# Varying a nanobody against a Natrinema output domain

The site on this halobacterial output domain-containing protein from Natrinema poses a problem of mixed chemistry. Small apolar side chains on a helix lie near an aromatic ring, exposed backbone and charges of both signs, so a binder must cover the greasy surface without stranding polar groups away from water. All structures and binding outcomes here come from prediction, not measurement.

Target sequence: MTRHDGTSTANSPGDGSDSEPYTARYDWDGTDLPSSSIVRTVAAVTGMEPADMRPLYDVVDAEAVDRLFTRTRGRARPERLSFRFEDCDVTVHGDGRVVVAV

Starting nanobody: EVQLVESGGGVVQPGRSLRLSCAASGFNVSYHPLHWVRQAPGKGLEWIGNIEVDGTTNYNPSLKSLVTISRDDSTNTLYLQMNSLRAEDTAIYYCAREKFNGARRLGPGYWGKGTLVTVSS

Structure prediction before any mutation:
């Protein structure tokens, strides 16, 4: 329950209360890694524990994604990278956001 | 199965501090947004705050200076630190796990039984 306790419609298939994404915010310049951040964010949305999820490596090269956002060595960080994981649309942003839509 | 058990409540004098605990089982506290909510006698539910999966904490502005939420992965426990307690802080305090419908947040959905805090001189 947030400060904005706006009325939510729990039962409205095809009603326009559709895919509202969930966003978590990480620090690619700190200790956060995209790979663990993706799993953490998707776990929250799906209600799964990571041990019950498919390995992230089944869908992306997790080490490559981690290098791309955290070890830039003067290279510009990508603006975003998107893929499907656990029936979610996942977008990793260069600014630290991980956005999950269903 | 998801379980949450609050503890640390009791009778405390005004002006004192108290830390409440919420022991979780059936899930890891670091992978789900978690909330603290309270209910004073004869009143409705009042949201205290939450901690997001990314560690960000958010607080009810009316309580922001008095409370701190934290979690400890090694003990699978959520905490609520309360300072400068007043009689109006007398309430049953609940921890809860966020529920989702798709990616849409529904707020607290899996609740503990609560722990009573009585602030009395």
């Amino acid at each position: 329950m947030t400060r904005h306790d706006g009325t939510s419609t729990a039962n409205s298939p095809g009603d326009g209360s559709d895919s509202e994404p969930y966003t978590a915010r990480y620090d690619w310049d700190g200790t956060d890694l995209p790979s663990s951040s993706i799993v953490r964010t998707v776990a929250a949305v799906t209600g799964m524990e990571p041990a019950d999820m498919r390995p992230l490596y089944d869908v992306v090269d997790a080490e490559a994604v981690d290098r791309l956002f955290t070890r830039t060595r003067g290279r510009a960080r990508p603006e975003r990278l998107s893929f499907r994981f656990e029936d979610c649309d996942v977008t990793v942003h260069g600014d630290g956001r991980v956005v999950v839509a269903v | 199965e998801v379980q949450l058990v609050e503890s640390g409540g009791g009778v405390v004098q005004p002006g004192r501090s108290l830390r409440l605990s919420c022991a979780a089982s059936g899930f890891n506290v670091s992978y789900h947004p978690l909330h603290w909510v309270r209910q004073a006698p004869g009143k409705g539910l009042e949201w205290i705050g939450n901690i997001e999966v990314d560690g960000t904490t958010n607080y009810n502005p009316s309580l922001k200076s008095l409370v701190t939420i934290s979690r400890d992965d090694s003990t699978n426990t959520l905490y609520l630190q309360m300072n400068s307690l007043r009689a109006e802080d007398t309430a049953i305090y609940y921890c809860a796990r966020e529920k989702f419908n798709g990616a849409r947040r529904l707020g607290p959905g899996y609740w503990g039984k609560g722990t009573l805090v009585t602030v009395s001189s």

Numbering runs sequentially along each chain, not by an antibody scheme. Substitutions are always in the nanobody, and each mutant is compared with the reference, the best design so far, initially the starting sequence.

## Mutant 1

In CDR1, p.His32Asn is computed to be strongly unfavorable. The histidine lies against target Gly47 and hydrogen-bonds to target Glu49, whereas the mutant cannot be placed reliably. Asparagine can also donate hydrogen bonds, so the ring's shape and reach probably matter.

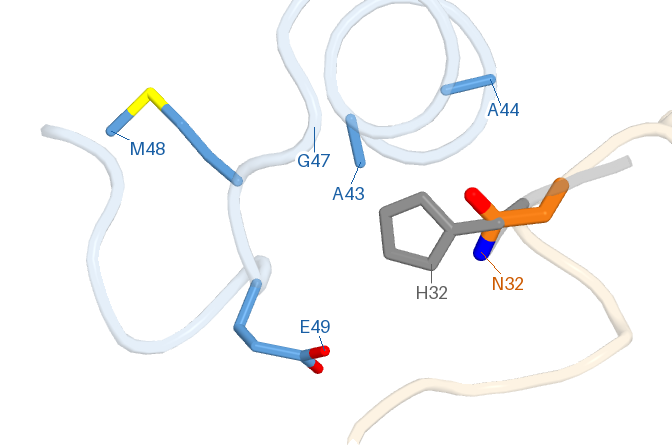
The p.His32Asn site, with the old side chain gray, the new one orange, and target Gly47, Glu49 and their neighbors blue. The close-ups each come from a single predicted structure, whose polar contacts are dashed; a bond that most other predictions lack is treated as absent in the text.

## Mutant 2

The CDR3 substitution p.Phe100Tyr is predicted to destabilize the complex greatly. Phenylalanine covers target Tyr22, Ala44 and Val45; tyrosine yields no dependable binding mode. This largely apolar patch may offer a buried hydroxyl no partner.

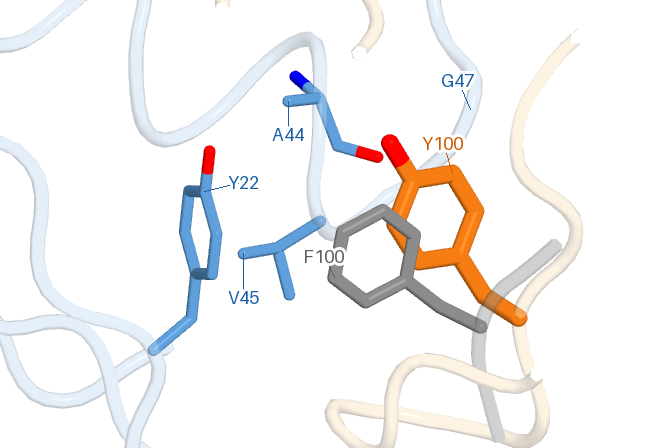
p.Phe100Tyr overlaid on the reference pose, beside target Tyr22, Ala44 and Val45.

## Mutant 3

Together, p.Tyr31Ser in CDR1 and p.Tyr59Phe in CDR2 are computed to be highly unfavorable, leaving the docking uncertain. Binder Tyr31 rests on target Arg40, Ala43 and Pro50 and shares a backbone hydrogen bond with target Ala44, while binder Tyr59 has no consistent contact. Losing the Tyr31 ring is the likelier cause, though neither substitution is isolated.

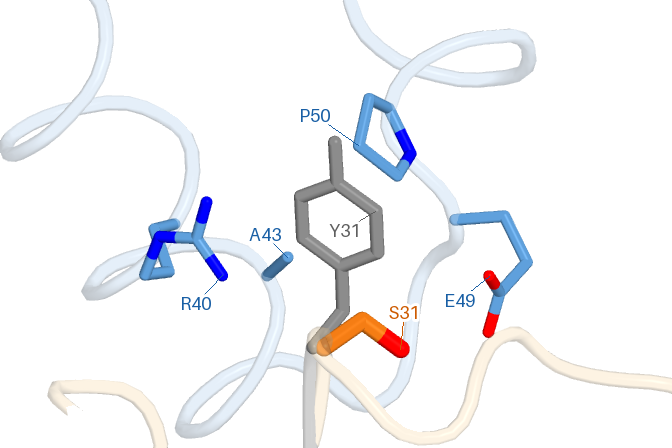
p.Tyr31Ser on the reference pose, with target Arg40, Ala43 and Pro50.

## Mutant 4

Enlarging a CDR1 ring through p.His32Trp is predicted to destabilize the complex severely. No credible arrangement emerges, perhaps because an indole is too bulky to sit against target Gly47 while bonding to target Glu49.

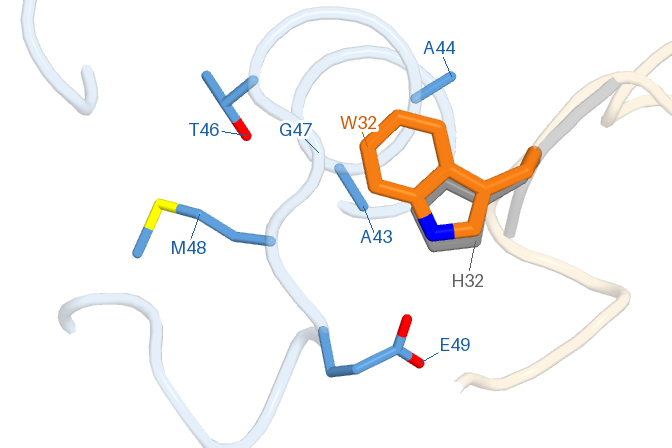
p.His32Trp on the reference pose, near target Gly47, Met48 and Glu49.

## Mutant 5

At the base of CDR3, p.Arg97His is computed to be very unfavorable. Arginine only grazes target Gly47, yet the mutant has no well-defined placement. Direct contacts do not explain so large an effect.

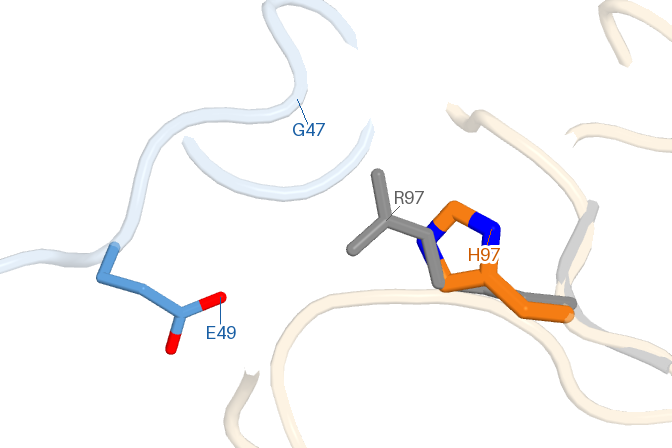
p.Arg97His overlaid on the reference pose, with target Gly47 and Glu49.

## Mutant 6

In CDR1, p.Phe27Arg is predicted to destabilize the complex. Phenylalanine merely brushes target Glu49, but with arginine the docking becomes doubtful. An aromatic residue here often supports the CDR1 fold, so the cost may be indirect.

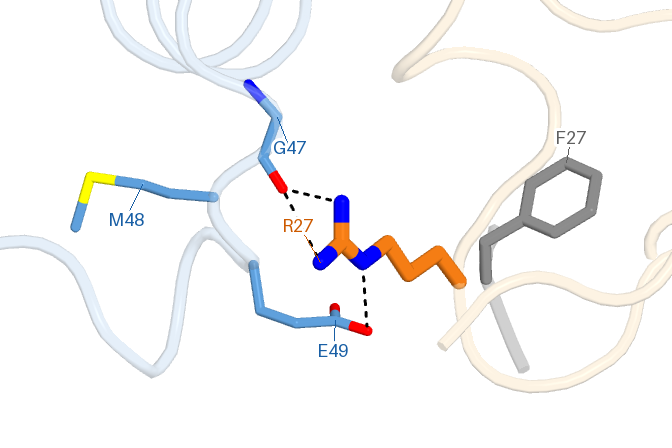
p.Phe27Arg near target Gly47, Met48 and Glu49.

## Mutant 7

The CDR3 pair p.Phe100Thr and p.Ala103Leu is computed to be unfavorable, with no trustworthy bound geometry. Threonine removes the ring covering target Tyr22, Ala44 and Val45, and leucine adds bulk where alanine meets target Pro21. Either could be responsible.

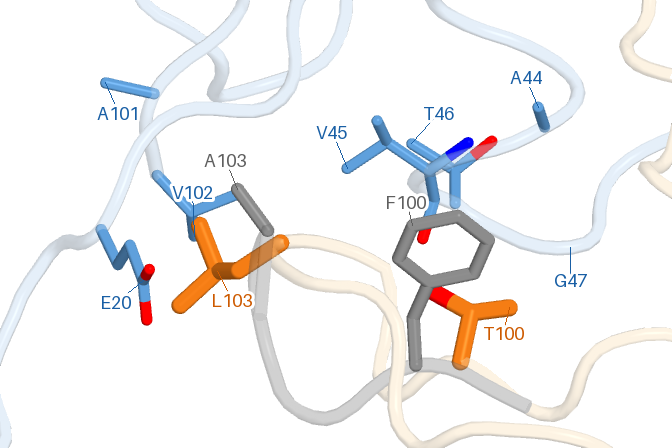
p.Phe100Thr and p.Ala103Leu on the reference pose, with target Glu20, Ala44, Val45 and Ala101.

## Mutant 8

Combining p.Asp54Arg in CDR2 with p.Ala103Val in CDR3 is predicted to destabilize the complex strongly. Aspartate lies along target Ala24, Arg25 and Tyr26 and hydrogen-bonds to the Arg25 backbone; the mutant's position is unresolved. A long cation would plausibly lose that bond, although valine may contribute too.

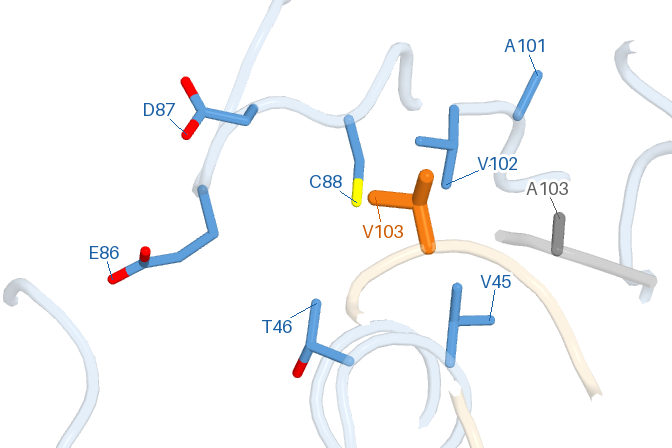
p.Ala103Val on the reference pose, near target Val45, Ala101 and Val102.

## Mutant 9

Back in CDR1, p.His32Arg is computed to be highly unfavorable. Arginine could in principle pair with target Glu49, but no convincing complex forms. Complementary charge apparently cannot replace histidine's compact fit against target Gly47.

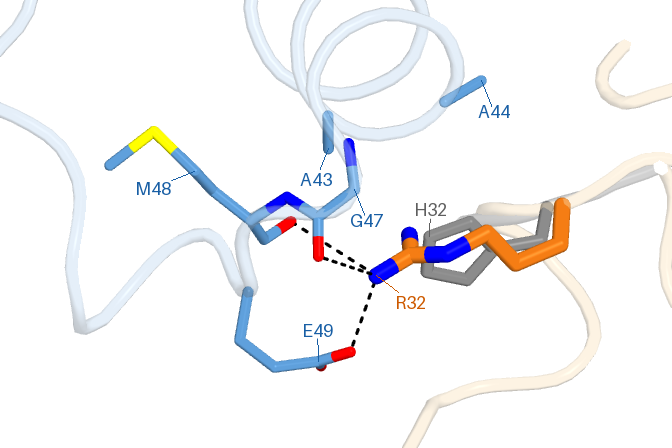
p.His32Arg beside target Gly47, Met48 and Glu49.

## Mutant 10

The CDR3 substitution p.Gly107Leu is predicted to destabilize the complex greatly. Glycine has no lasting target contact, so lost contacts cannot explain the mutant's uncertain docking. The loop may need a backbone shape that leucine resists.

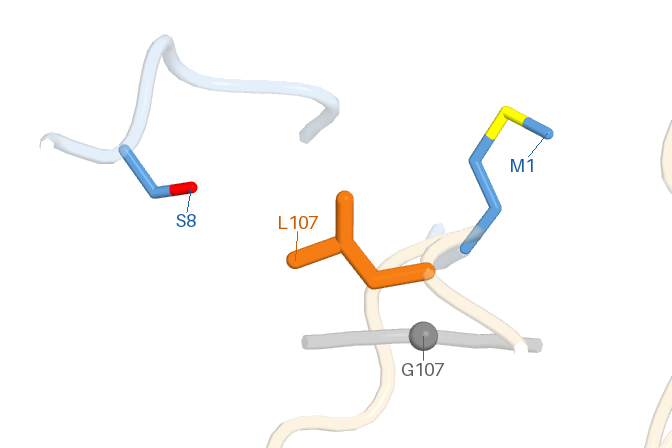
p.Gly107Leu overlaid on the reference pose, with target Met1 and Ser8.

## Mutant 11

Introducing p.Ala103Trp and p.Arg105Trp into CDR3 is computed to be strongly unfavorable. The original alanine and arginine lean on target Pro21 and Tyr22, respectively, and the mutant finds no reliable orientation. One or both indoles may crowd this edge of the site.

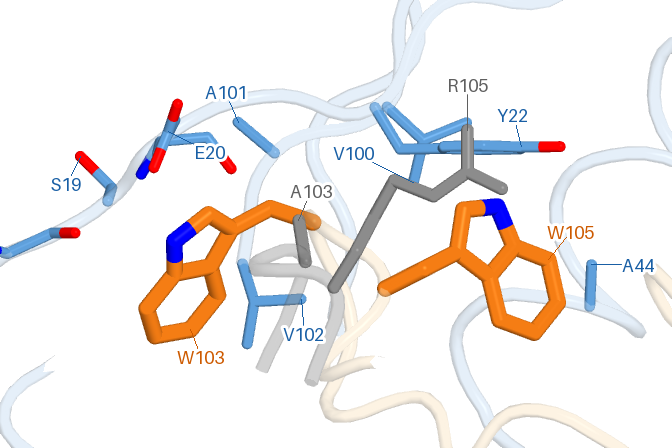
p.Ala103Trp and p.Arg105Trp on the reference pose, with target Glu20, Tyr22 and Ala101.

## Mutant 12

In CDR2, p.Val53Tyr is predicted to destabilize the complex severely. Valine nestles against target Tyr22 and Arg40, in a space probably too tight for a phenol ring. The mutant's own contacts cannot be assigned with confidence.

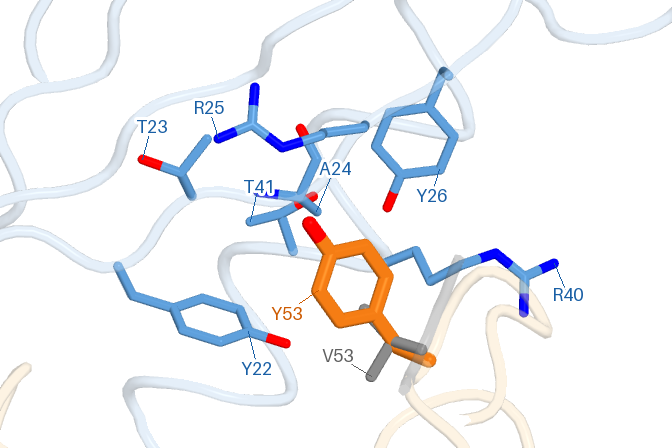
p.Val53Tyr on the reference pose, near target Tyr22, Ala24 and Arg40.

## Mutant 13

The CDR1 substitution p.Ser30Asn is computed to be roughly neutral and is not kept. The backbone hydrogen bond to target Arg40 gives way to a glancing contact, the nanobody shifts, and binder Asp54 loses its packing against target Ala24. These losses seem tolerable, and the starting design remains the reference.

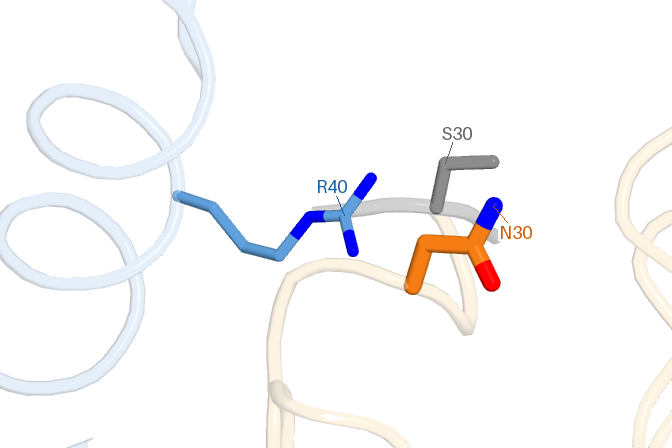
p.Ser30Asn beside target Arg40.

## Mutant 14

Pairing p.His32Leu in CDR1 with p.Ala103Val in CDR3 is computed to be very unfavorable, and the binding mode is undetermined. Leucine cannot reproduce histidine's hydrogen bond to target Glu49, a likely cost, but valine's extra bulk near target Pro21 may share the blame.

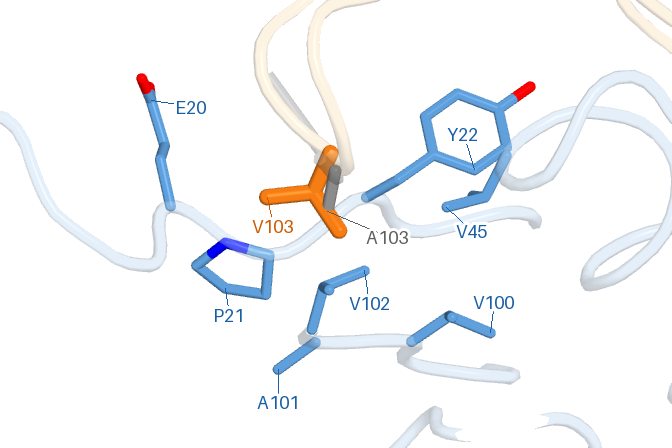
p.Ala103Val on the reference pose, with target Pro21, Tyr22 and Ala101.

## Mutant 15

Together, p.Asn28Ser and p.Ser30Gly in CDR1 are predicted to stabilize the complex, and this mutant becomes the reference. The pose shifts, but the two positions keep their backbone hydrogen bonds to target Glu49 and Arg40, respectively. Binder Ser28 adds a side-chain hydrogen bond to that glutamate. A short hydroxyl suits a carboxylate, and glycine may let the loop settle, but their contributions cannot be separated.

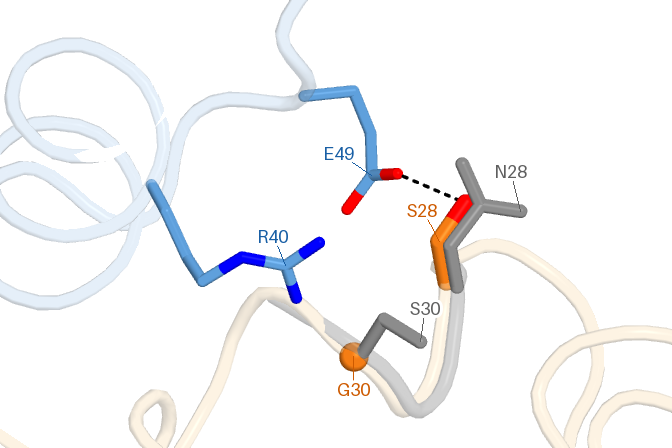
p.Asn28Ser and p.Ser30Gly with target Arg40 and Glu49.

## Mutant 16

Further along CDR1, p.Pro33Val is computed to be favorable and is carried into the reference. Proline only skims target Tyr22 and Ala44, whereas valine packs against the tyrosine. Its branched apolar side chain probably covers the ring better, and removing proline may also relax the backbone.

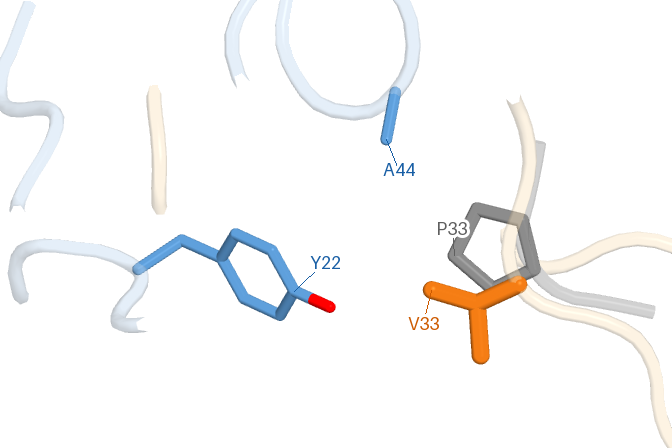
p.Pro33Val beside target Tyr22 and Ala44.

## Mutant 17

In the revised CDR1, p.His32Tyr is predicted to destabilize the complex greatly, leaving no secure placement. As with the other replacements here, the likely difficulty is matching both the fit against target Gly47 and the bond to target Glu49.

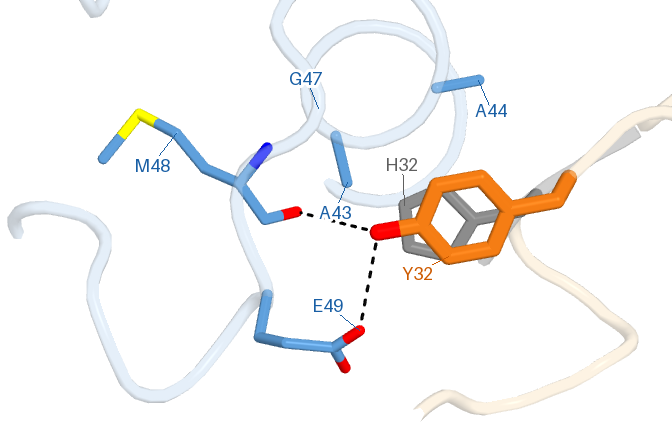
p.His32Tyr near target Gly47, Met48 and Glu49.

## Mutant 18

In CDR3, p.Leu106Ile is computed to be unfavorable and is not retained. Neither side chain touches the target consistently, so the contacts offer no explanation.

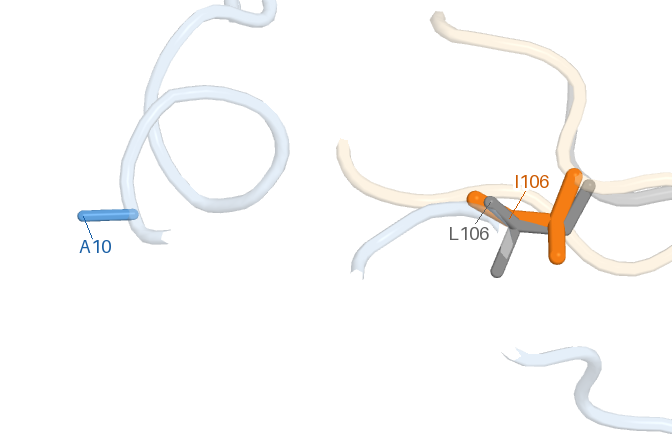
p.Leu106Ile with target Ala10.

## What this target wants from a binder

The best design is mutant 16, carrying p.Asn28Ser, p.Ser30Gly and p.Pro33Val. It is computed to be far more favorable than the start, although its interface is modelled with only moderate confidence.

Final nanobody: EVQLVESGGGVVQPGRSLRLSCAASGFSVGYHVLHWVRQAPGKGLEWIGNIEVDGTTNYNPSLKSLVTISRDDSTNTLYLQMNSLRAEDTAIYYCAREKFNGARRLGPGYWGKGTLVTVSS

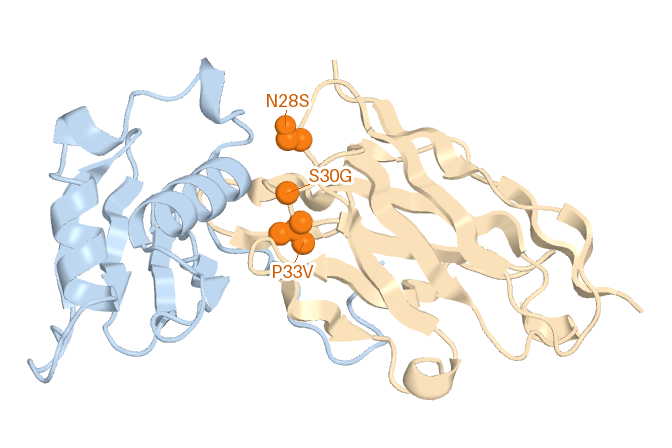
The whole final complex, with the target pale blue, the binder pale orange and side chains that differ from the start as orange spheres.

The predictions favor a CDR1 fitted closely to the target's helix and following loop. Binder Tyr31 lays its ring across target Arg40, Ala43 and Pro50, while binder His32 and Ser28 hydrogen-bond to target Glu49. Small residues at binder positions 28 and 30 are favored as a pair.

Around target Tyr22, they favor the binder's compact apolar Val33 and Val53 and the plain aromatic ring of Phe100, with binder Glu52 supplying a hydrogen bond and Arg105 further packing. Binder Asp54 offers a short acceptor to the target's Arg25 backbone, and the small binder Ala103 meets target Pro21 and Ala101. In the final model, framework Trp47 contacts target Thr2, and framework Asp73 forms a salt bridge with target Arg40, which also lies near the like-charged binder Arg71. None of these framework positions is tested.

The predictions argue against replacing binder His32, adding a hydroxyl at position 100 or putting a large ring at 53. Extra bulk at 103 is suspect, though seen only alongside other substitutions. Binder Phe27, Arg97, Leu106 and Gly107 are also best kept, since the substitution tried at each is computed to be unfavorable despite little or no target contact.